# Tuning a minibinder against a barstar domain protein

The starting design is a helical minibinder of 94 residues that lays its first helix across the target, a barstar (barnase inhibitor) domain-containing protein from Eubacteriales.

Target sequence: MGNKIIYITKYEAQEVKMNLNKNIFFAEIFGEKIETEGKYAQAMANAFAFPHALPEMKIGWYNDYICDLTWIEQEDIILLIHDYDLMLADDLKIKKDIIADFEEIILPWWGGEVVRHMVDVKPRNFLIYLEGTPDKLKQRMERKA

Starting design: MSEEEIKAINRRLLQQGTIKAFMLKRIALRMKRLGVKDEEEAERIQRELDELWELMKDKGPDEDELFKKFRALLAEAQKAAEERLAEVRRLRGQ

Backbone model:
């Protein structure tokens, strides 16, 4: 089983939440409320309980914290992004960079690279669920037209 | 500050540097796919981190000059990462 990003339905997201236990660190962010990169970084900082408030986060800054996680004890981590289709819907280039950072940096870091470089840190099982909302996106695009 | 607390701080600093070097490596690969060669700085920073780690693990937590070199390398790596991420966005038509 590898660290990965999984596109899911609203019903599947409910099932993910029903199967949580104390051994899983569960982080939730709400894509409908995330219109900018700054709001994304803020939502991630809140969801992962970053130990310091960052006055303004660039995507690279939060990558440092999300690859650190020393304040989180659980080996299993789940991030659920609600309304993913609405997240950054007006800035798809930023959204693409966020996903690329997970696929190319964050998930490989926790899946194996962390062991190669640090003595006392274990790999983590890190799953990212993207909850699709195609009906909500379609409605939003119709209103803007 | 106890010797154990100093060792924990040193380990955390090395961890942060290692994360940044890994990030630079992955960003350089992304830039390469966008047609920009940018591999030398990430490789240099990783080499310097590896060298500092070898010295720090043998010297213990009271090597103040290793601390200073490591903090400078962290700052350099952070600046390099920010510059490369901004460049990636520019190359994608920002």

In the middle of helix 1, the binder's I19 and F22 cover a patch formed by target C67, I105 and W109. Basic side chains flank them: binder R11, R12 and K20 pair with target D120, D68 and D64, respectively, while binder R30 and R33 converge on target E104. The end of helix 3 reaches target K93 and D97.

All structures and outcomes here are computed, not measured, with each effect judged by comparing predicted interfaces. Each round mutates the baseline, the best binder so far.

## Round 1

Binder Q16, on helix 1, has no steady contact with the target. Does Q to R at position 16 strengthen binding?

Prediction: No, binding gets far weaker. The variant cannot be placed on the target with confidence, and no lost contact of the glutamine explains why.

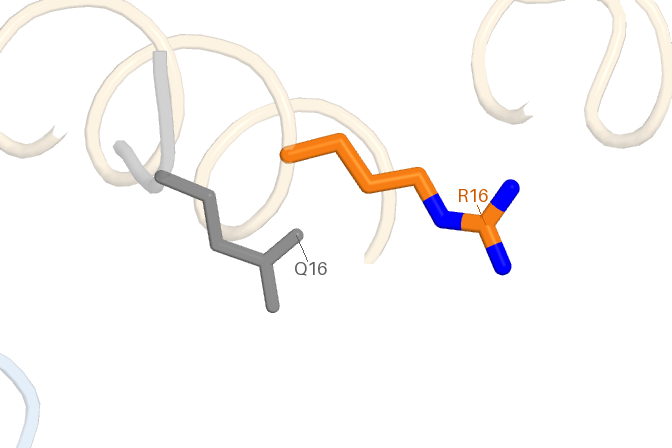
Q to R at position 16, overlaid on the earlier pose, with the old side chain gray and the new one orange; target residues, blue in close-ups, are too distant to appear. Dashes in these pictures mark polar contacts in a single prediction; the text follows the consensus of the predictions, so the two can differ.

## Round 2

Q94, the binder's last residue, has no lasting hold on the target. Is this binder improved by Q to M at position 94?

Prediction: It appears not; little changes, and the baseline stays. M94 hydrogen-bonds to target K93, but through its backbone, which requires no particular side chain.

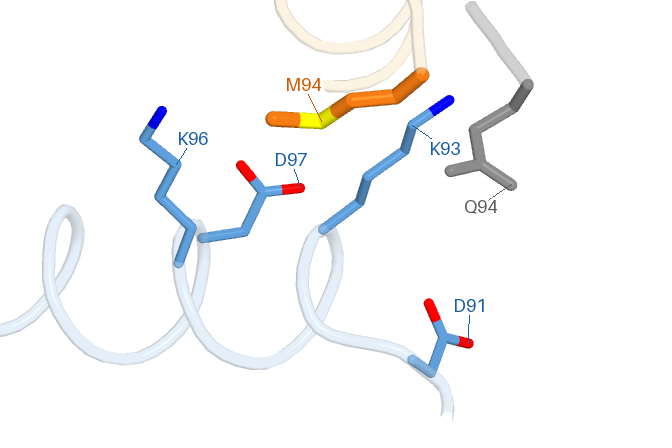
Q to M at position 94, with target D91, K93, K96 and D97.

## Round 3

Binder M23, on helix 1, rests against target N63. Is M to V at position 23 an upgrade?

Prediction: Yes, a large upgrade, and V23 enters the baseline. Valine keeps target N63 and adds I105. Binder I19 and K20 now press on target D64, and K20 also meets target W61, although binder T18 and R26 lose some packing. A compact, branched side chain may let the helix seat more snugly than long, flexible methionine does.

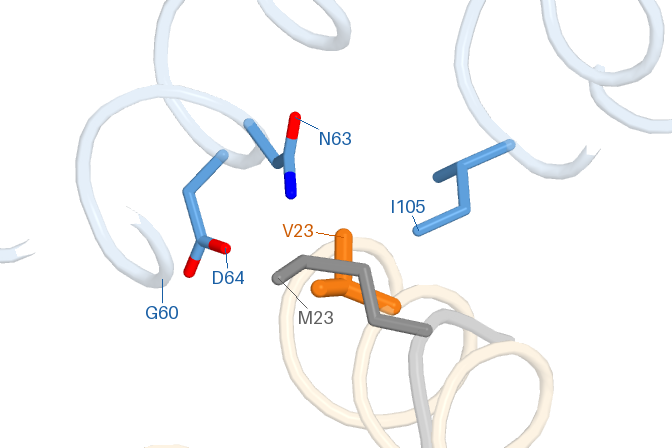
M to V at position 23, with target G60, N63, D64 and I105.

## Round 4

Binder K68, on helix 3, does not engage the target. What does K to Q at position 68 do to the strength of the complex?

Prediction: Nothing notable, so K68 stays. Glutamine finds no partner either, suggesting that this charge matters little.

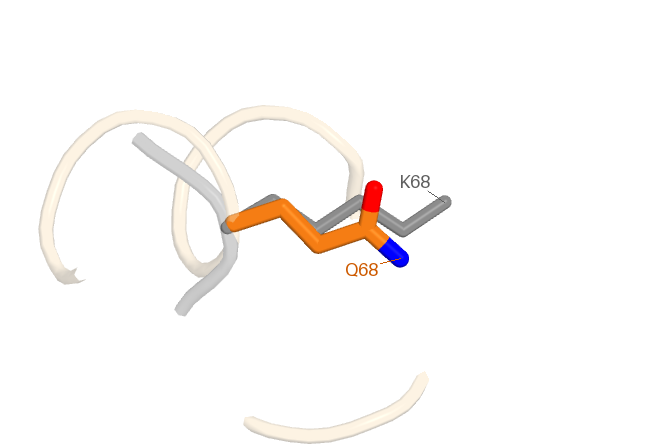
K to Q at position 68, with no target residue nearby.

## Round 5

Binder E41, on helix 2, lies outside the interface. Is the variant with E to A at position 41 predicted to strengthen or weaken binding?

Prediction: Neither; binding stays about the same, and the mutation is set aside. Alanine also sits clear of the target.

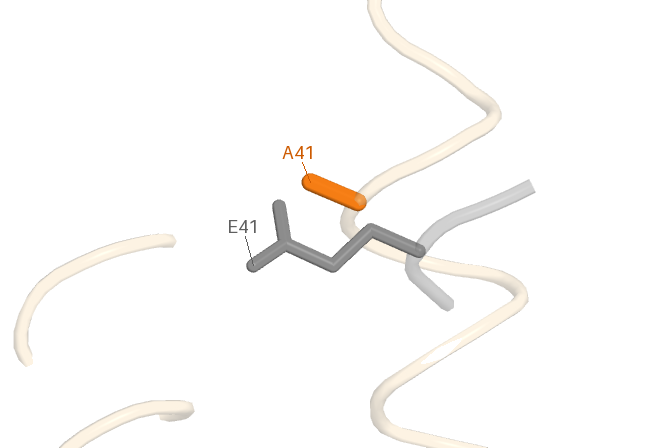
E to A at position 41, with no target residue in range.

## Round 6

Neither binder L13, on helix 1, nor E41 touches the target steadily. Does L to A at position 13, together with E to A at position 41, strengthen binding?

Prediction: Yes, it strengthens binding, and both mutations join the baseline. Neither alanine meets the target, but binder I27 gains target I59, binder W53 gains target H117, and binder R30 hydrogen-bonds to the backbone of target A100. Packing against target W61 is lost.

Since A41 alone made little difference, the benefit probably comes from A13 or the combination, perhaps through a small adjustment of the helices.

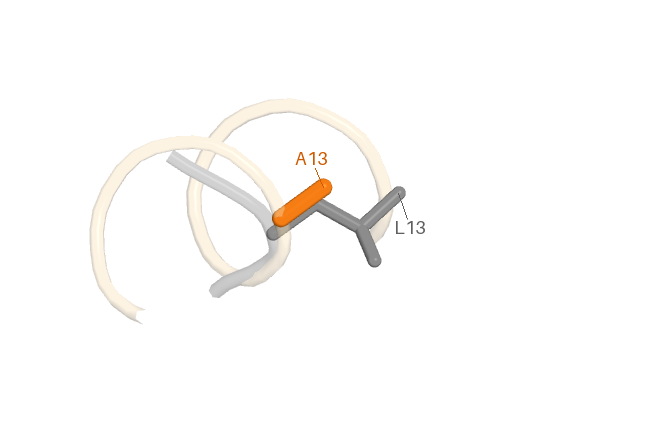
L to A at position 13, with no target residue close enough to draw.

## Round 7

In this baseline, binder Q16 just grazes target D68. Is the binder improved by Q to R at position 16?

Prediction: It appears not; nothing much changes, and Q16 remains. Arginine likewise only brushes target D68, despite their opposite charges. The same mutation was very costly in round 1, so its effect seems to depend on the surrounding design.

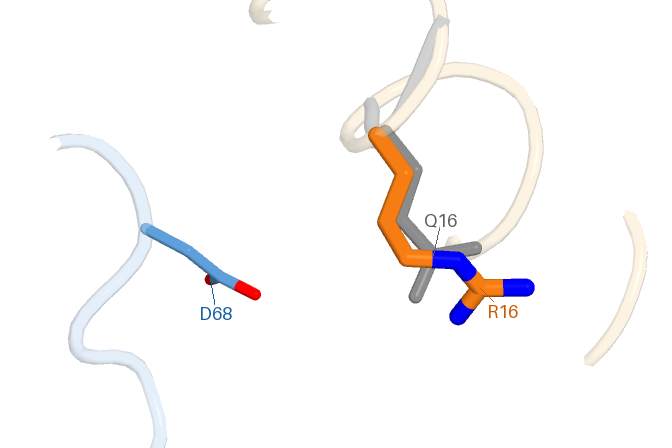
Q to R at position 16, with target D68.

## Round 8

Binder R33, late in helix 1, forms a salt bridge with target E104. Is R to Q at position 33 an upgrade?

Prediction: No, a severe downgrade, and R33 is kept. No reliable binding arrangement emerges. Glutamine is shorter and uncharged, so losing the salt bridge is the likely cause.

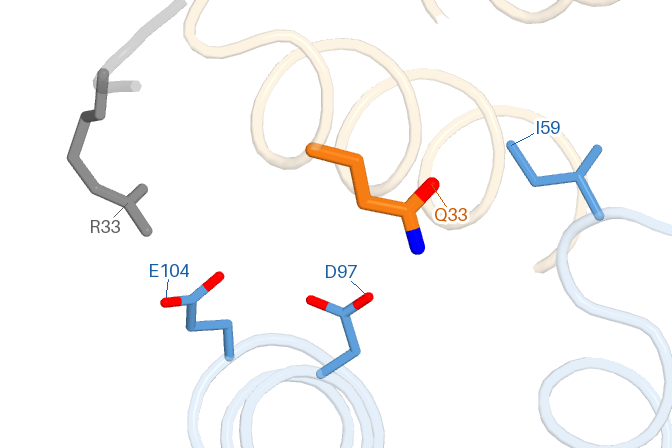
R to Q at position 33, overlaid on the earlier pose, with target I59, D97 and E104.

## Round 9

Binder R30, on helix 1, forms salt bridges with target D101 and E104. It also lies against target A100 and hydrogen-bonds to its backbone. What does R to K at position 30 do to the strength of the complex?

Prediction: It weakens it greatly, so R30 stays. The binder's placement becomes uncertain even though the charge is preserved. Arginine's longer reach and broad guanidinium group probably serve several partners at once in a way lysine cannot.

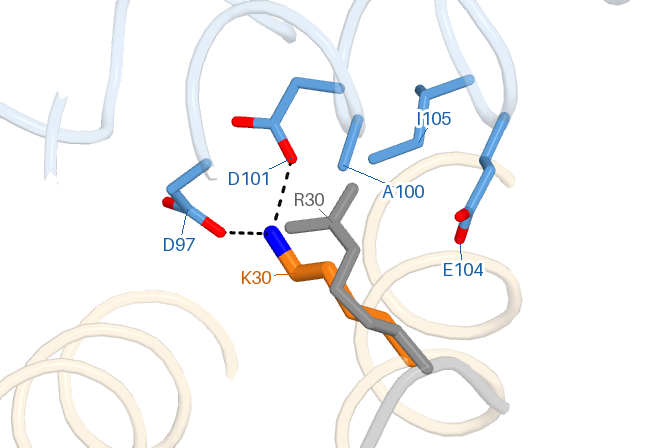
R to K at position 30, with target D97, A100, D101, E104 and I105.

## Round 10

Binder R44, on helix 2, has no consistent partner on the target. Is the variant with R to E at position 44 predicted to strengthen or weaken binding?

Prediction: It is expected to strengthen binding greatly, and becomes the baseline. E44 makes no steady contact either, but the binder shifts. Its R11 regains the salt bridge to target D120, and its E65 and L66 settle against target V119 and M118. Binder W53 leaves target H117, while binder A81 and L85 leave target I59.

Reversing a charge in the vicinity of target K58 might favor the new orientation, though no direct contact establishes this.

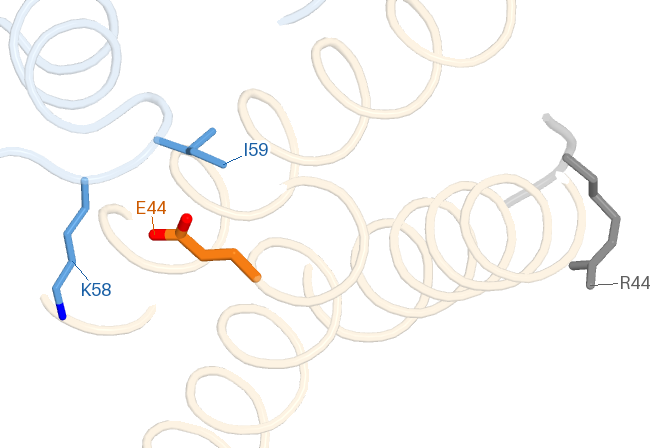
R to E at position 44, with the old binder overlaid on the new pose, and target K58 and I59.

## Round 11

Binder F22, midway along helix 1, nestles among target I105, W109, E113 and H117. Does F to A at position 22 strengthen binding?

Prediction: No, binding gets much weaker, and F22 is retained. The variant has no convincing docked position. Alanine's methyl group presumably leaves bare the surface that the aromatic ring covered.

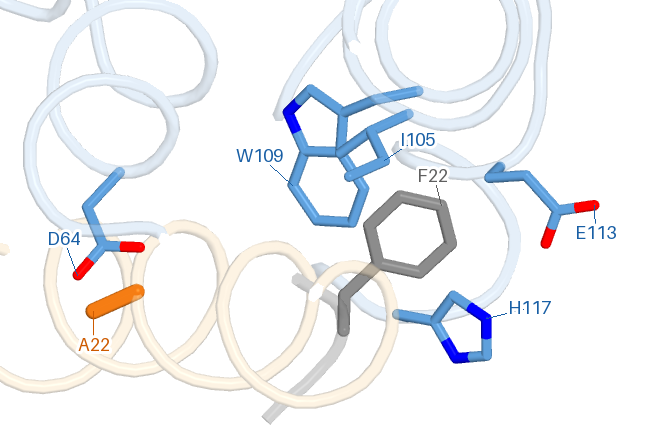
F to A at position 22, overlaid on the earlier pose, with target D64, I105, W109, E113 and H117.

## Round 12

On helix 1, binder I19 touches target D64, C67, D68, W109 and M118. Binder R26 leans on target I105, pairs with E113 and hydrogen-bonds to the E104 backbone. Is this binder improved by I to R at position 19 plus R to T at position 26?

Prediction: It appears not; binding worsens sharply, and both are dropped. R19 forms salt bridges with target D64 and D68 but loses M118, and binder R12 lets go of target D68 and T70. T26 touches target E104 and I105 without arginine's polar bonds.

R19 may compete with R12 while putting charge on a nonpolar patch, and T26 may be too short. Their separate costs are unknown.

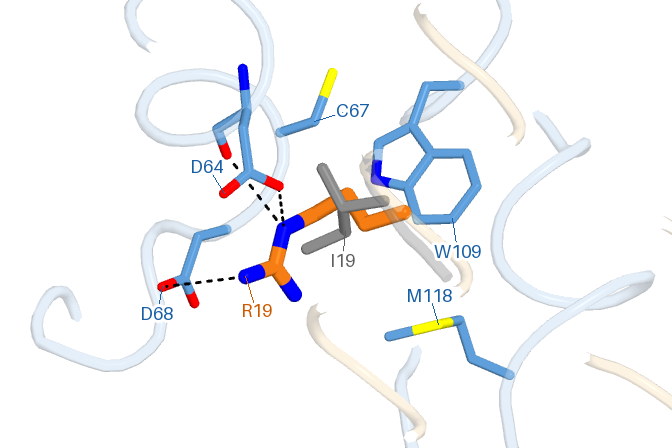
I to R at position 19, with target D64, C67, D68, W109 and M118.

## Round 13

Binder T18, on helix 1, sits against target H117 and M118. Is T to M at position 18 an upgrade?

Prediction: No, more of a sidegrade, and T18 stays. Methionine meets the same residues, with minor contact changes nearby, so its extra length apparently adds little.

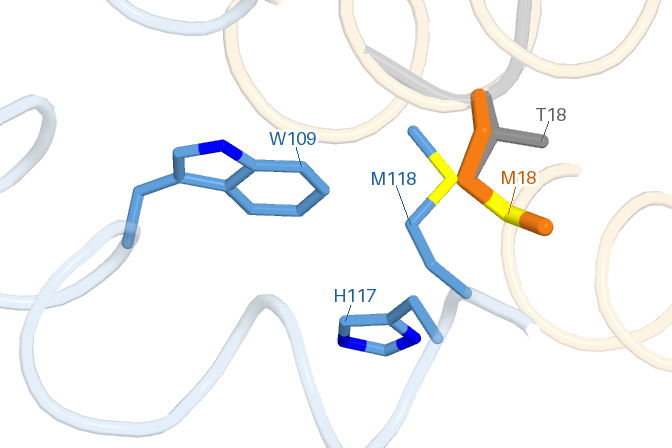
T to M at position 18, with target W109, H117 and M118.

## Round 14

Binder V23 contacts target N63 and I105. What does V to I at position 23 do to the strength of the complex?

Prediction: Nothing notable; the baseline keeps valine. Isoleucine holds both contacts and adds target D64, while binder F22 loses target H117. Both residues branch close to the backbone, a shape that seems to suit this site better than methionine's.

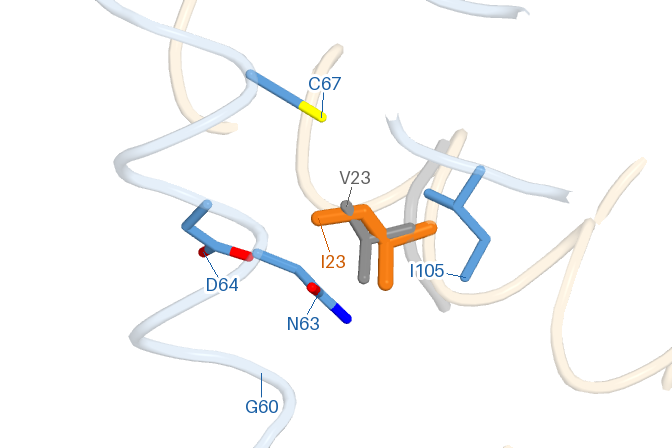
V to I at position 23, with target G60, N63, D64, C67 and I105.

## Round 15

Binder E44 and E48, a turn apart on helix 2, lack stable target contacts. Is the variant with E to L at position 44 and E to F at position 48 predicted to strengthen or weaken binding?

Prediction: It is expected to weaken binding severely, so both glutamates remain. Where the variant would sit is unclear. Negative charge here may help orient the binder, consistent with round 10, but neither mutation can be blamed alone.

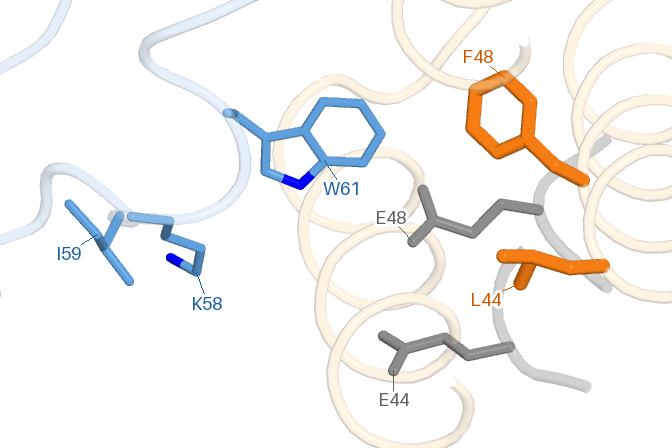
E to L at position 44 and E to F at position 48, with target K58, I59 and W61.

## Round 16

Binder R11, on helix 1, has a salt bridge to target D120 and a hydrogen bond to the backbone of target V119. Does R to A at position 11 strengthen binding?

Prediction: No, binding stays about the same, and R11 is kept. Alanine loses both interactions, and other contacts rearrange modestly. This pairing at the rim may be too exposed to water to contribute much.

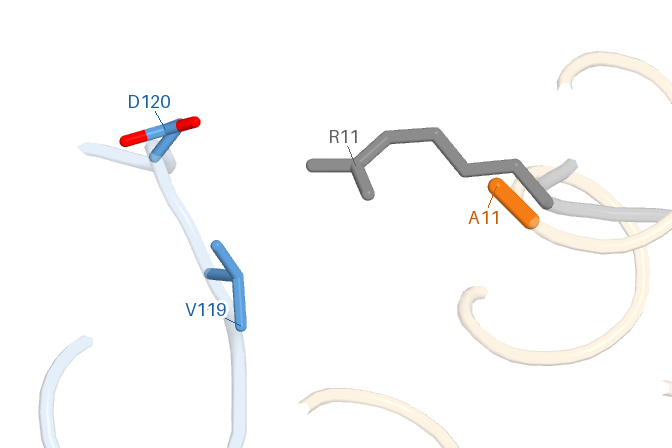
R to A at position 11, with target V119 and D120.

## The resulting design

The best design is the baseline from round 10, predicted to bind far better than the start. It carries L to A at position 13, M to V at position 23, E to A at position 41 and R to E at position 44.

Final design: MSEEEIKAINRRALQQGTIKAFVLKRIALRMKRLGVKDEEAAEEIQRELDELWELMKDKGPDEDELFKKFRALLAEAQKAAEERLAEVRRLRGQ

Its interface is modelled with confidence. Helix 1 supplies most of it, while E65, L66, K69 and L73 on helix 3 meet the target's R116 to V119 stretch.

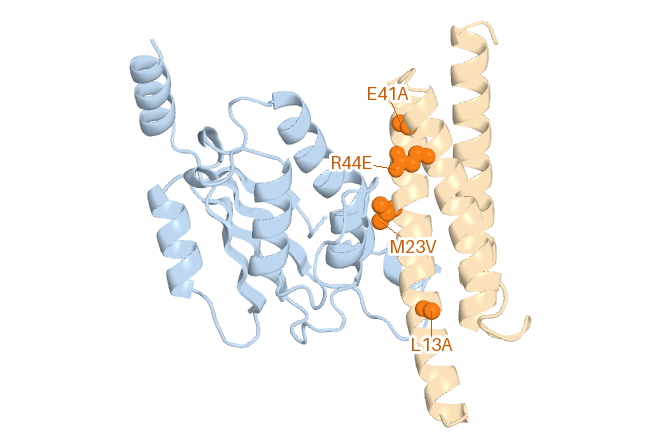
The whole final complex, with the target pale blue, the binder pale orange and side chains that differ from the start as orange spheres.

## What this target wants

The predictions favor a helix with a nonpolar center and basic flanks. At the center, they favor a large side chain such as phenylalanine at binder position 22, against target I105 and W109, and valine or isoleucine at position 23. Binder I19 and R26 are worth preserving, though they were only changed together.

For the acidic patch at target D101 and E104, the predictions favor arginine at binder positions 30 and 33. They also favor glutamate at binder position 44 and the alanine pair at 13 and 41, all apparently acting indirectly. Binder positions 11, 18, 68 and 94 tolerate the mutations tried, while position 16 depends on context.

The changes to avoid, by these predictions, are shrinking binder F22, treating lysine as a substitute for R30, neutralizing R33, combining R19 with T26, and making positions 44 and 48 both hydrophobic.